Editing a nanobody against YhbY

The target is YhbY, an RNA-binding protein involved in ribosome assembly, from a Bacillota bacterium. The site covers two helical stretches and nearby loops, where hydrophobic and charged side chains lie close together.

Target sequence: MLSSKARSYLRMMGNELEPVVYIGREGVSEAIISQADGVLETRELVKVRLLPDKGLTARAIAEILAGATGADIVQVVGNNFLLFRASVKKPRIELPAD

Starting nanobody (VHH): DVQLVESGGGLVQAGGSLGLSCAASGTISNTDFLGWYRQAPGKQREMVATSLSTDRMIYADSAKGRFTISRDNAKNTVYLQMNSLKPEDTAVYYCNYIRPRSRPKKRFYWGQGTQVTVSS

The predicted pose of the binder on its target:
């Protein structure tokens, strides 16, 4: 699990990111999990946007997608959430020590 | 591989209730995700409810207050109790299983589906 310090560091990095995964009313599908998994491996810190839909909350979707991909939820703000998962092949984001 | 078998579907009058069950072929961890999706003719499959653990559940707005997801890990079974059914709940209901924290492996499994028809 991310420490408070690591989470804060990642939030700061994520402020300038654009969403690269979009989730519609279907919610978390196999295709979305595969897309997120690939992007998390290449980028480690990924912003996801939940398209406006009355049936789903960003927190709910973030919990499912993070669990399915083995990522940590860094932040949930409005319809966006930020996921972090260290790359297996090429780690590049160095988290601050506790 | 995990196999999922849904049961309990059928025809019910509007306002009625129906309970669905889904048996999984393998052992279910307390932290595995078990859920229900549905697909009406001509529409995309949509989430109805997902159990993240034995005591943490997420519901779509269309299901809140009417549907209850539950699980019995000893029986490798997830349930969906549907109350106050409406014609728009008519769909094939699919059980799904998500193995969290699995890396580059199949993590998302579907059952075959069970038809729920709500007559007016």
């Amino acid at each position: 699990m991310l420490s408070s310090k690591a989470r804060s560091y990642l939030r700061m990095m994520g402020n300038e990111l654009e969403p690269v995964v979009y989730i519609g009313r279907e919610g978390v599908s196999e295709a979305i999990i595969s897309q997120a998994d690939g992007v998390l491996e290449t980028r480690e810190l990924v912003k996801v946007r939940l398209l406006p839909d009355k049936g789903l909350t960003a927190r709910a979707i973030a919990e499912i997608l993070a669990g399915a991909t083995g990522a940590d939820i860094v932040q949930v703000v409005g319809n966006n959430f930020l996921l972090f998962r260290a790359s297996v092949k090429k780690p590049r984001i160095e988290l601050p020590a506790d | 591989d995990v196999q999922l078998v849904e049961s309990g579907g059928g025809l019910v009058q509007a306002g009625g209730s129906l309970g669905l069950s889904c048996a999984a072929s393998g052992t279910i961890s307390n932290t595995d995700f078990l859920g229900w999706y549905r697909q009406a003719p001509g529409k995309q499959r949509e989430m109805v409810a997902t159990s993240l653990s034995t005591d943490r559940m997420i519901y779509a707005d269309s299901a809140k207050g009417r549907f209850t997801i539950s699980r019995d890990n000893a029986k490798n079974t997830v349930y969906l109790q549907m109350n106050s059914l409406k014609p728009e709940d008519t769909a094939v209901y699919y059980c799904n299983y998500i193995r969290p924290r699995s890396r580059p492996k199949k993590r998302f499994y579907w059952g075959q589906g069970t038809q729920v028809t709500v007559s007016s």

All structures and changes in binding here come from computation, not experiment. Numbering runs sequentially along each chain, not by an antibody scheme, and residues are the nanobody's unless marked as the target's. Each design is built from and compared with the current lead, initially the starting nanobody.

Design 1 is Thr50Arg + Arg56Lys + Arg99Met + Arg107Tyr. In CDR2, Thr50 grazes target Ile64 and Arg56 forms a salt bridge with target Glu63. In CDR3, Arg99 has no lasting contact, while Arg107 meets the target's Ile33, Asp37 and Ala68 backbone. The combination is predicted to impair binding severely. The model cannot place this nanobody reliably, so the responsible edit is unknown.

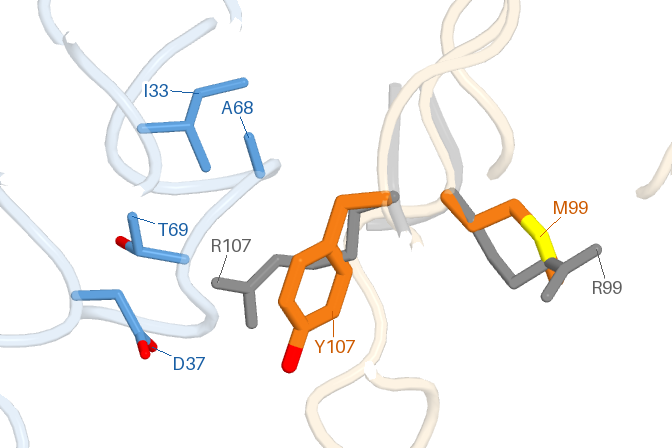
Arg107Tyr and Arg99Met, overlaid on the earlier pose near target Ile33, Asp37 and Ala68, with old side chains gray, new ones orange and target residues blue. Dashes in these pictures mark polar contacts in a single prediction; the discussion ignores those that don't recur across predictions.

Design 2 makes Ser102Ala, at a CDR3 position with no consistent target partner. Predicted binding is essentially unchanged. Alanine finds no partner either, suggesting that the serine hydroxyl contributes little.

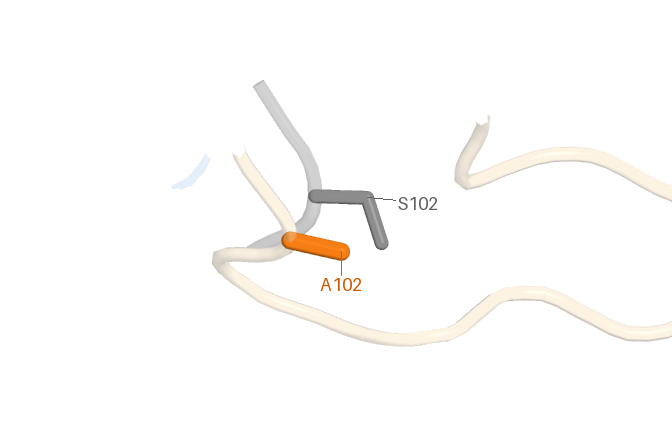
Ser102Ala, with no target residue near enough to show.

Design 3 tries Phe33Ile in CDR1, where the phenylalanine rests against target Ile64 and Gly67. This is a far better predicted binder and becomes the current lead. The isoleucine sits on target Gly67 and Ala68, while Leu52 gains contact with target Glu63 and Ile64, and Ile98 with target Ile33. A smaller hydrophobic side chain may let the surrounding surfaces settle closer together.

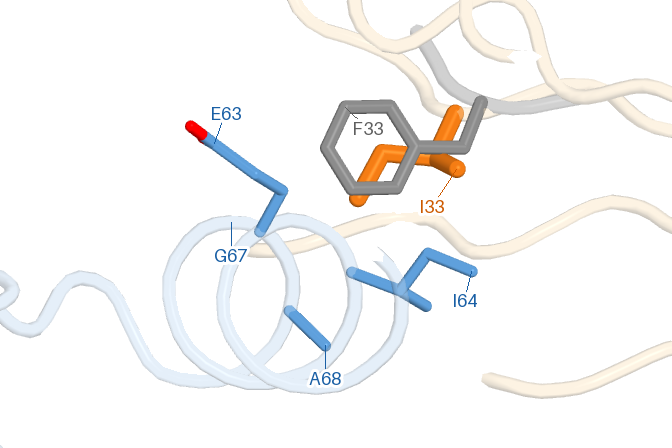
Phe33Ile beside target Glu63, Ile64, Gly67 and Ala68.

Design 4 is Lys106Phe, replacing a CDR3 lysine that only brushes target Glu30. By the model, it is about as likely to bind as the current lead, and it is set aside. The ring lies against target Glu30 and Ile33, and Arg101 replaces Arg107 in the salt bridge to target Asp37. Gln44 and Ile58 lose contact with target Arg25 and Ile64, respectively, so gains and losses may cancel.

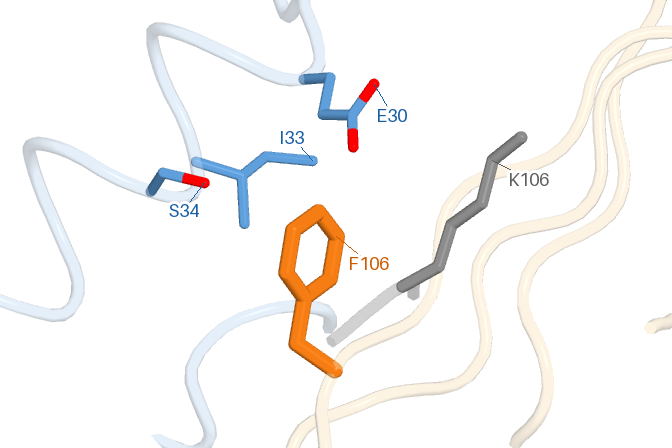
Lys106Phe near target Glu30, Ile33 and Ser34, with the old binder overlaid on the new pose.

Design 5 combines Arg56Lys + Ile58Tyr + Ile98Leu + Phe108Trp. In CDR2, Arg56 pairs with target Glu63 and Ile58 touches target Ala60 and Ile64. In CDR3, Ile98 meets target Ile33 and Ala68, and Phe108 covers target Val28, Ser29, Glu30 and Ile33. The set is computed to be strongly unfavorable. Lysine and tryptophan keep their predecessors' partners, but Tyr58 trades target Ile64 for target Leu56, and Leu98 loses target Ile33. Poorer hydrophobic fit is plausible, though no edit is isolated.

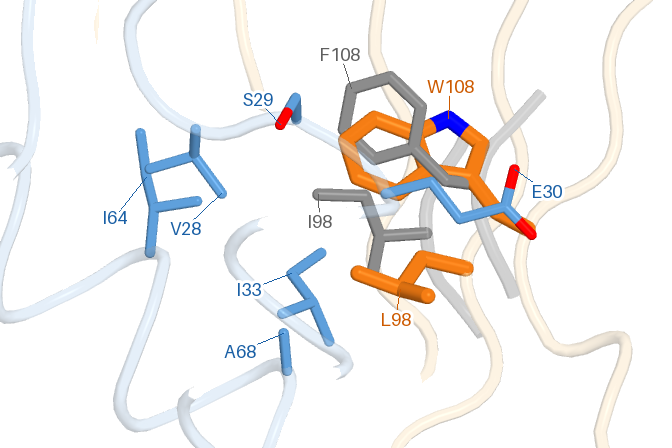
Phe108Trp and Ile98Leu with target Val28, Ser29, Glu30, Ile33, Ile64 and Ala68.

Design 6, Arg56His, changes only the residue that forms the salt bridge with target Glu63. The result is a poorer predicted binder. Histidine makes a hydrogen bond to that glutamate but, being shorter and mostly uncharged, probably cannot match arginine's attraction to it.

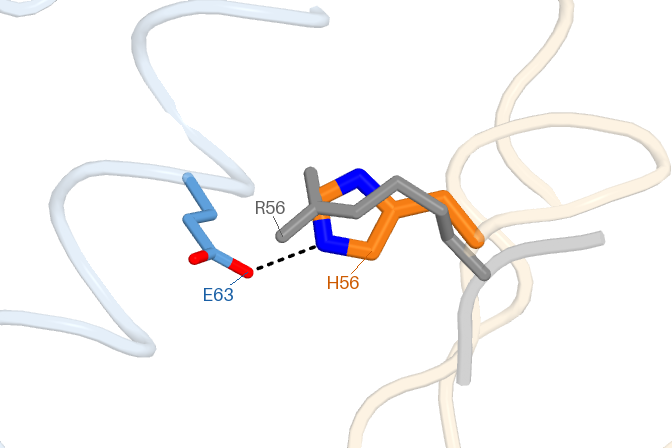
Arg56His next to target Glu63.

Design 7 is Thr31Arg + Ser102Thr + Lys105Pro + Lys106Phe. Thr31 in CDR1 and Ser102 have no regular partners, and both CDR3 lysines skim target Glu30. Together the edits are predicted to improve binding, and all four enter the current lead. Phe106 rests on target Ile33, Thr102 grazes target Gly70, and Arg31 and Pro105 make no lasting contact. Arg101 again takes over target Asp37 from Arg107. Since Lys106Phe alone is neutral, at least one other edit seems to matter, perhaps the proline by shaping the loop.

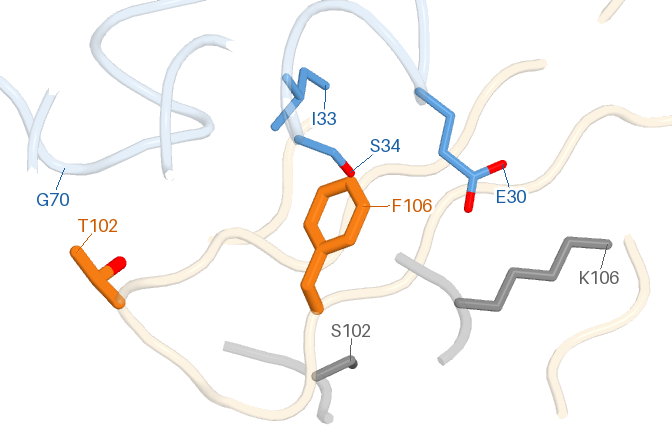
Lys106Phe and Ser102Thr near target Glu30, Ile33, Ser34 and Gly70, with the old binder overlaid on the new pose.

Design 8 makes Pro104Ser in CDR3, where the proline has no persistent contact with the target. The model finds it more likely to bind, making it the current lead. Serine has no partner either, but Ile98 now reaches target Ala68, Arg101 target Arg85, and Phe106 target Ser34. The effect looks indirect: removing one of two adjacent prolines may let the loop seat more comfortably.

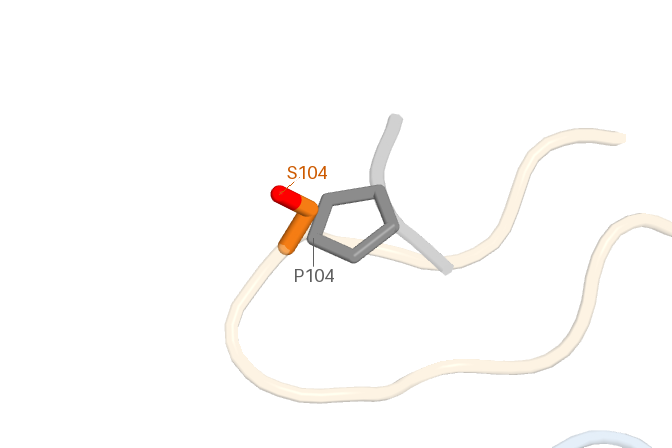
Pro104Ser, with no target residue within drawing distance.

Design 9 tries Phe106Arg, where the ring lies across target Glu30, Ile33 and Ser34. Predicted binding is greatly impaired. Arginine only skims target Glu30 despite their opposite charges, and framework Asp61 loses its backbone hydrogen bond to target Gly55. In this version of the loop, the ring's broad nonpolar contact appears to matter more than charge pairing.

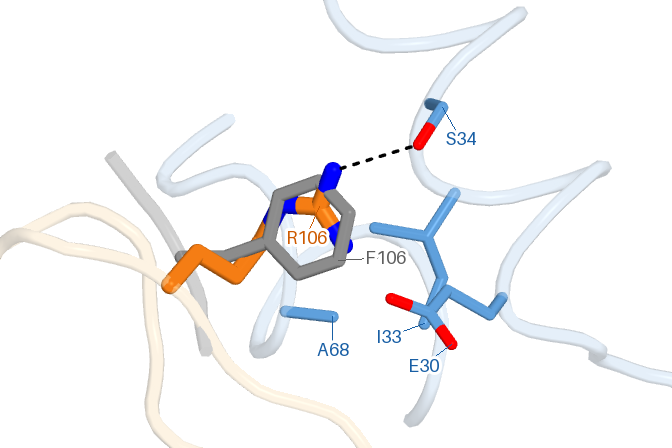
Phe106Arg with target Glu30, Ile33, Ser34 and Ala68.

Design 10 is Leu52Ser, at a CDR2 leucine that leans on target Glu63 and Ile64. The edit is computed to be roughly neutral, and the current lead stands. Serine gives up those contacts while Ile58 picks up target Glu63, which may partly compensate.

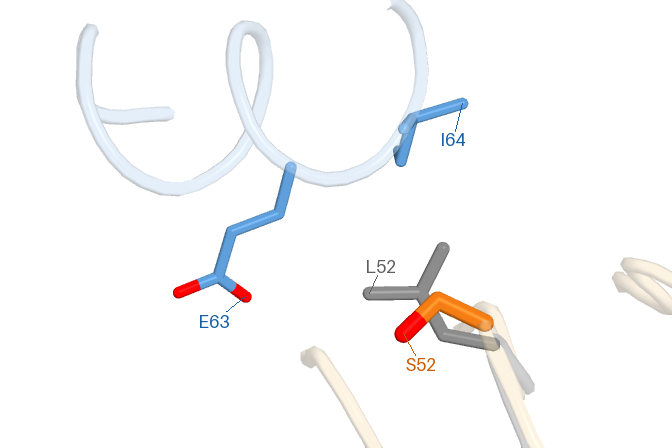
Leu52Ser beside target Glu63 and Ile64.

Design 11 makes Arg101Lys in CDR3. The arginine forms a salt bridge with target Asp37 and a backbone hydrogen bond with target Ala68, and touches target Thr69 and the like-charged target Arg85. Predicted binding holds level, so arginine stays. Lysine preserves all these interactions, which likely explains the tie.

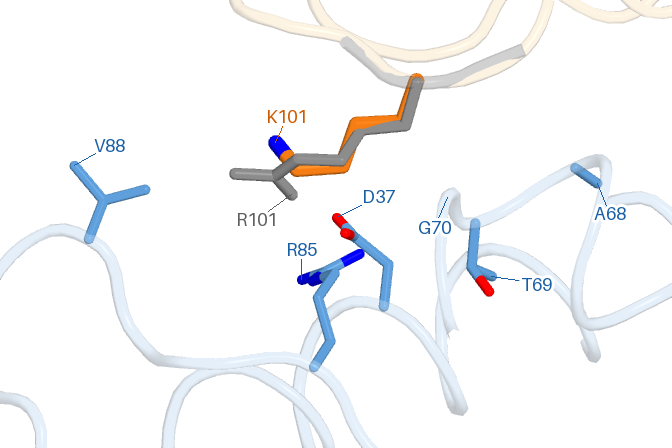
Arg101Lys among target Asp37, Ala68, Thr69 and Arg85.

Design 12 combines Leu52Pro + Pro100Leu + Arg101Gly + Phe108Tyr. Beforehand, Leu52 contacts target Glu63 and Ile64, Pro100 in CDR3 touches target Ala68, Arg101 bonds to target Asp37 and Ala68, and Phe108 covers target Ser29, Glu30 and Ile33. By the model, this design is far less likely to bind. No dependable arrangement of the complex emerges. Changes involving proline and glycine could reshape both loops, but there are no contacts to confirm this.

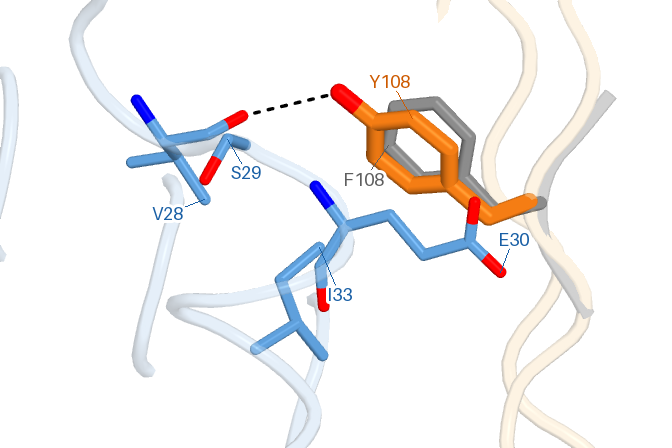
Phe108Tyr with target Val28, Ser29, Glu30 and Ile33.

Design 13, Phe108Pro, alters only the ring over target Ser29, Glu30 and Ile33. It is a much poorer predicted binder. Proline retains just target Glu30, while Phe106 slips off target Glu30 and Ser34, and Pro100 off target Ala68. Both the missing ring and proline's constrained backbone may contribute.

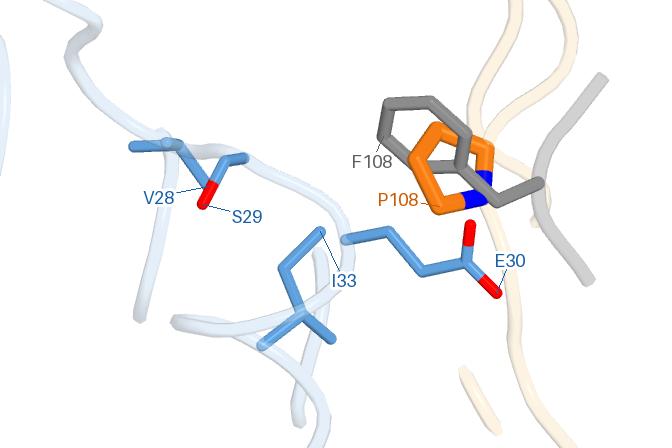
Phe108Pro against target Val28, Ser29, Glu30 and Ile33.

Design 14 tries Ile58Arg, where isoleucine sits against target Ala60 and Ile64. The model sees little change in binding, and the edit is not kept. Arginine still touches target Ala60 and adds a salt bridge to target Glu63, possibly offsetting the lost hydrophobic contact.

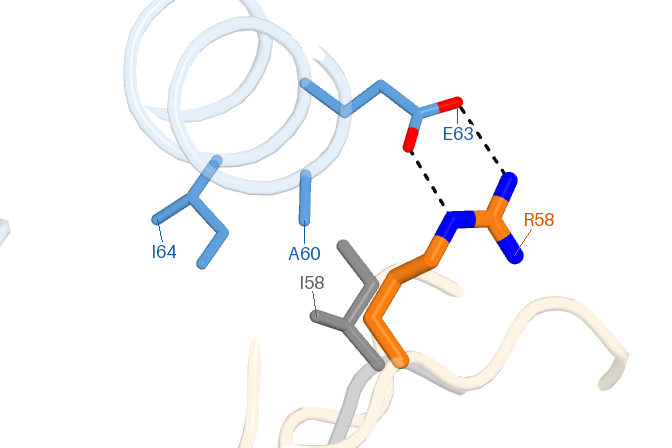
Ile58Arg near target Ala60, Glu63 and Ile64.

Design 15 is Arg31Thr + Thr102Ser + Pro105Lys + Phe106Lys, restoring four starting residues while retaining Ser104. Of those replaced, only Phe106 steadily engages the target, at its Glu30, Ile33 and Ser34. The reversal is computed to be highly unfavorable. Lys106 merely brushes target Glu30, and backbone hydrogen bonds vanish between Asp61 and target Gly55 and between Arg101 and target Ala68. Given design 9, losing the ring could be enough to explain this, though the other edits may add to it.

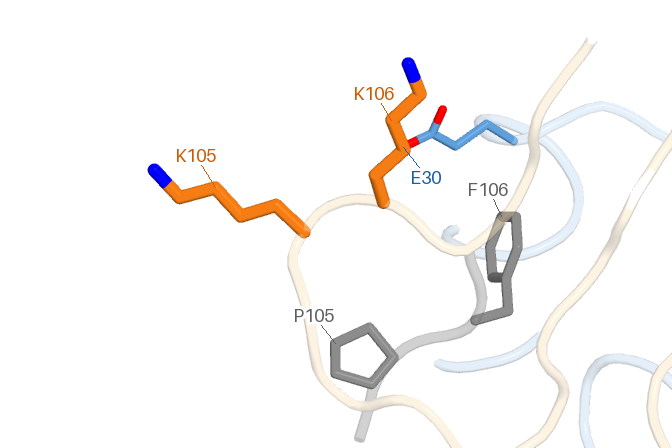
Phe106Lys and Pro105Lys near target Glu30, with the old binder overlaid on the new pose.

Design 16 makes Arg101Tyr, at the residue contacting target Asp37, Ala68, Thr69 and Arg85. It is a comparable predicted binder, leaving the current lead in place. Tyrosine loses the salt bridge but keeps the backbone bond, lies against target Ile33, Asp37 and Thr69, and hydrogen bonds to target Ser34. These contacts, with relief from repulsion by target Arg85, may balance the loss.

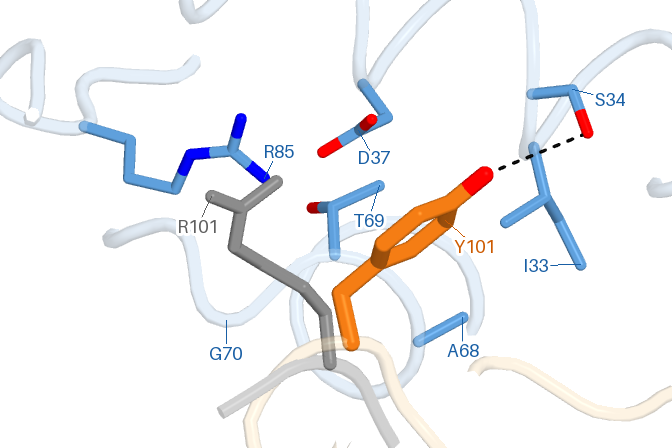
Arg101Tyr among target Ile33, Ser34, Asp37, Ala68, Thr69 and Arg85.

Design 17 combines Leu52Ser + Ile98Val + Arg101Gln + Phe108Arg. In the current lead, Leu52 meets target Glu63 and Ile64, Ile98 touches target Ala68, Arg101 pairs with target Asp37, and Phe108 spans target Ser29, Glu30 and Ile33. The edits are predicted to impair binding sharply, and the nanobody's placement becomes uncertain. Leu52Ser is neutral alone and design 13 casts suspicion on losing Phe108, but the effects cannot be separated.

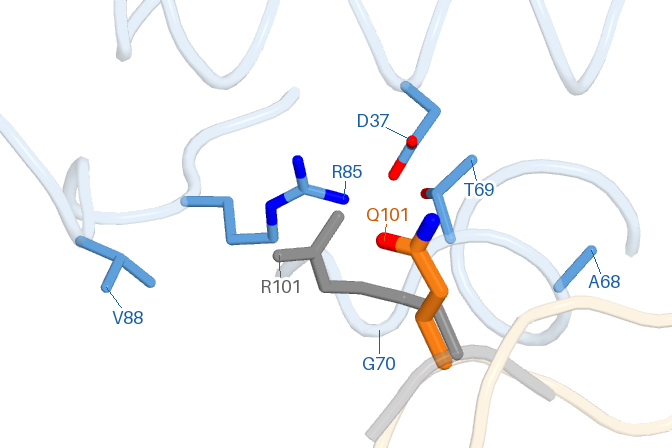
Arg101Gln, overlaid on the earlier pose near target Asp37, Ala68, Thr69 and Arg85.

The best overall is design 8, carrying Thr31Arg + Phe33Ile + Ser102Thr + Pro104Ser + Lys105Pro + Lys106Phe. It is a far better predicted binder than the starting nanobody, and its interface is modelled with confidence.

Final sequence: DVQLVESGGGLVQAGGSLGLSCAASGTISNRDILGWYRQAPGKQREMVATSLSTDRMIYADSAKGRFTISRDNAKNTVYLQMNSLKPEDTAVYYCNYIRPRTRSPFRFYWGQGTQVTVSS

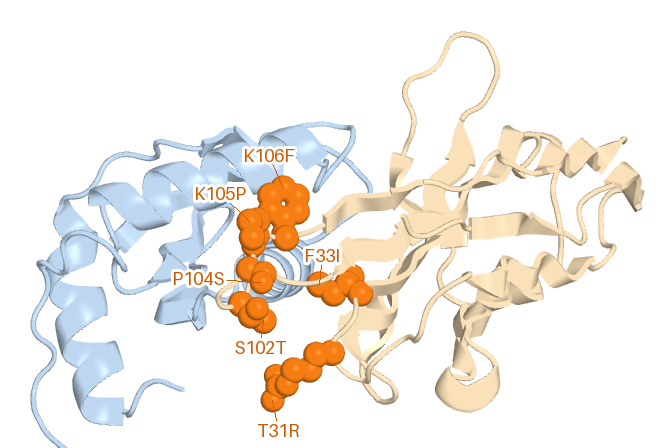
The whole final complex, with the target pale blue, the nanobody pale orange and side chains that differ from the start as orange spheres.

The predictions favor a binder that covers both target helices with well-fitted hydrophobic side chains. Against target Gly67 and Ala68, they prefer isoleucine to phenylalanine at nanobody position 33, with Ile98 and Pro100 also resting on target Ala68. Around target Glu30 and Ile33, they favor phenylalanine at 106 and 108. The value of Phe106 appears to depend on the surrounding sequence, and the loop does better with serine than proline at 104, even without a direct contact there.

Among polar contacts, the predictions favor arginine over histidine at 56, opposite target Glu63. Position 101 accepts arginine, lysine or tyrosine, each reaching target Asp37 and keeping the backbone bond to target Ala68. The framework also takes part, with Tyr37 and Asp61 hydrogen bonding to the backbones of target Val28 and Gly55, respectively. Serine at 52 and arginine at 58 are each tolerated without predicted gain. The model argues against replacing Phe106 with a positively charged residue in the final loop, putting proline at 108, or giving up the salt bridge at 56. It also counsels caution in replacing several well-engaged residues at once, since every such design here is a far poorer predicted binder.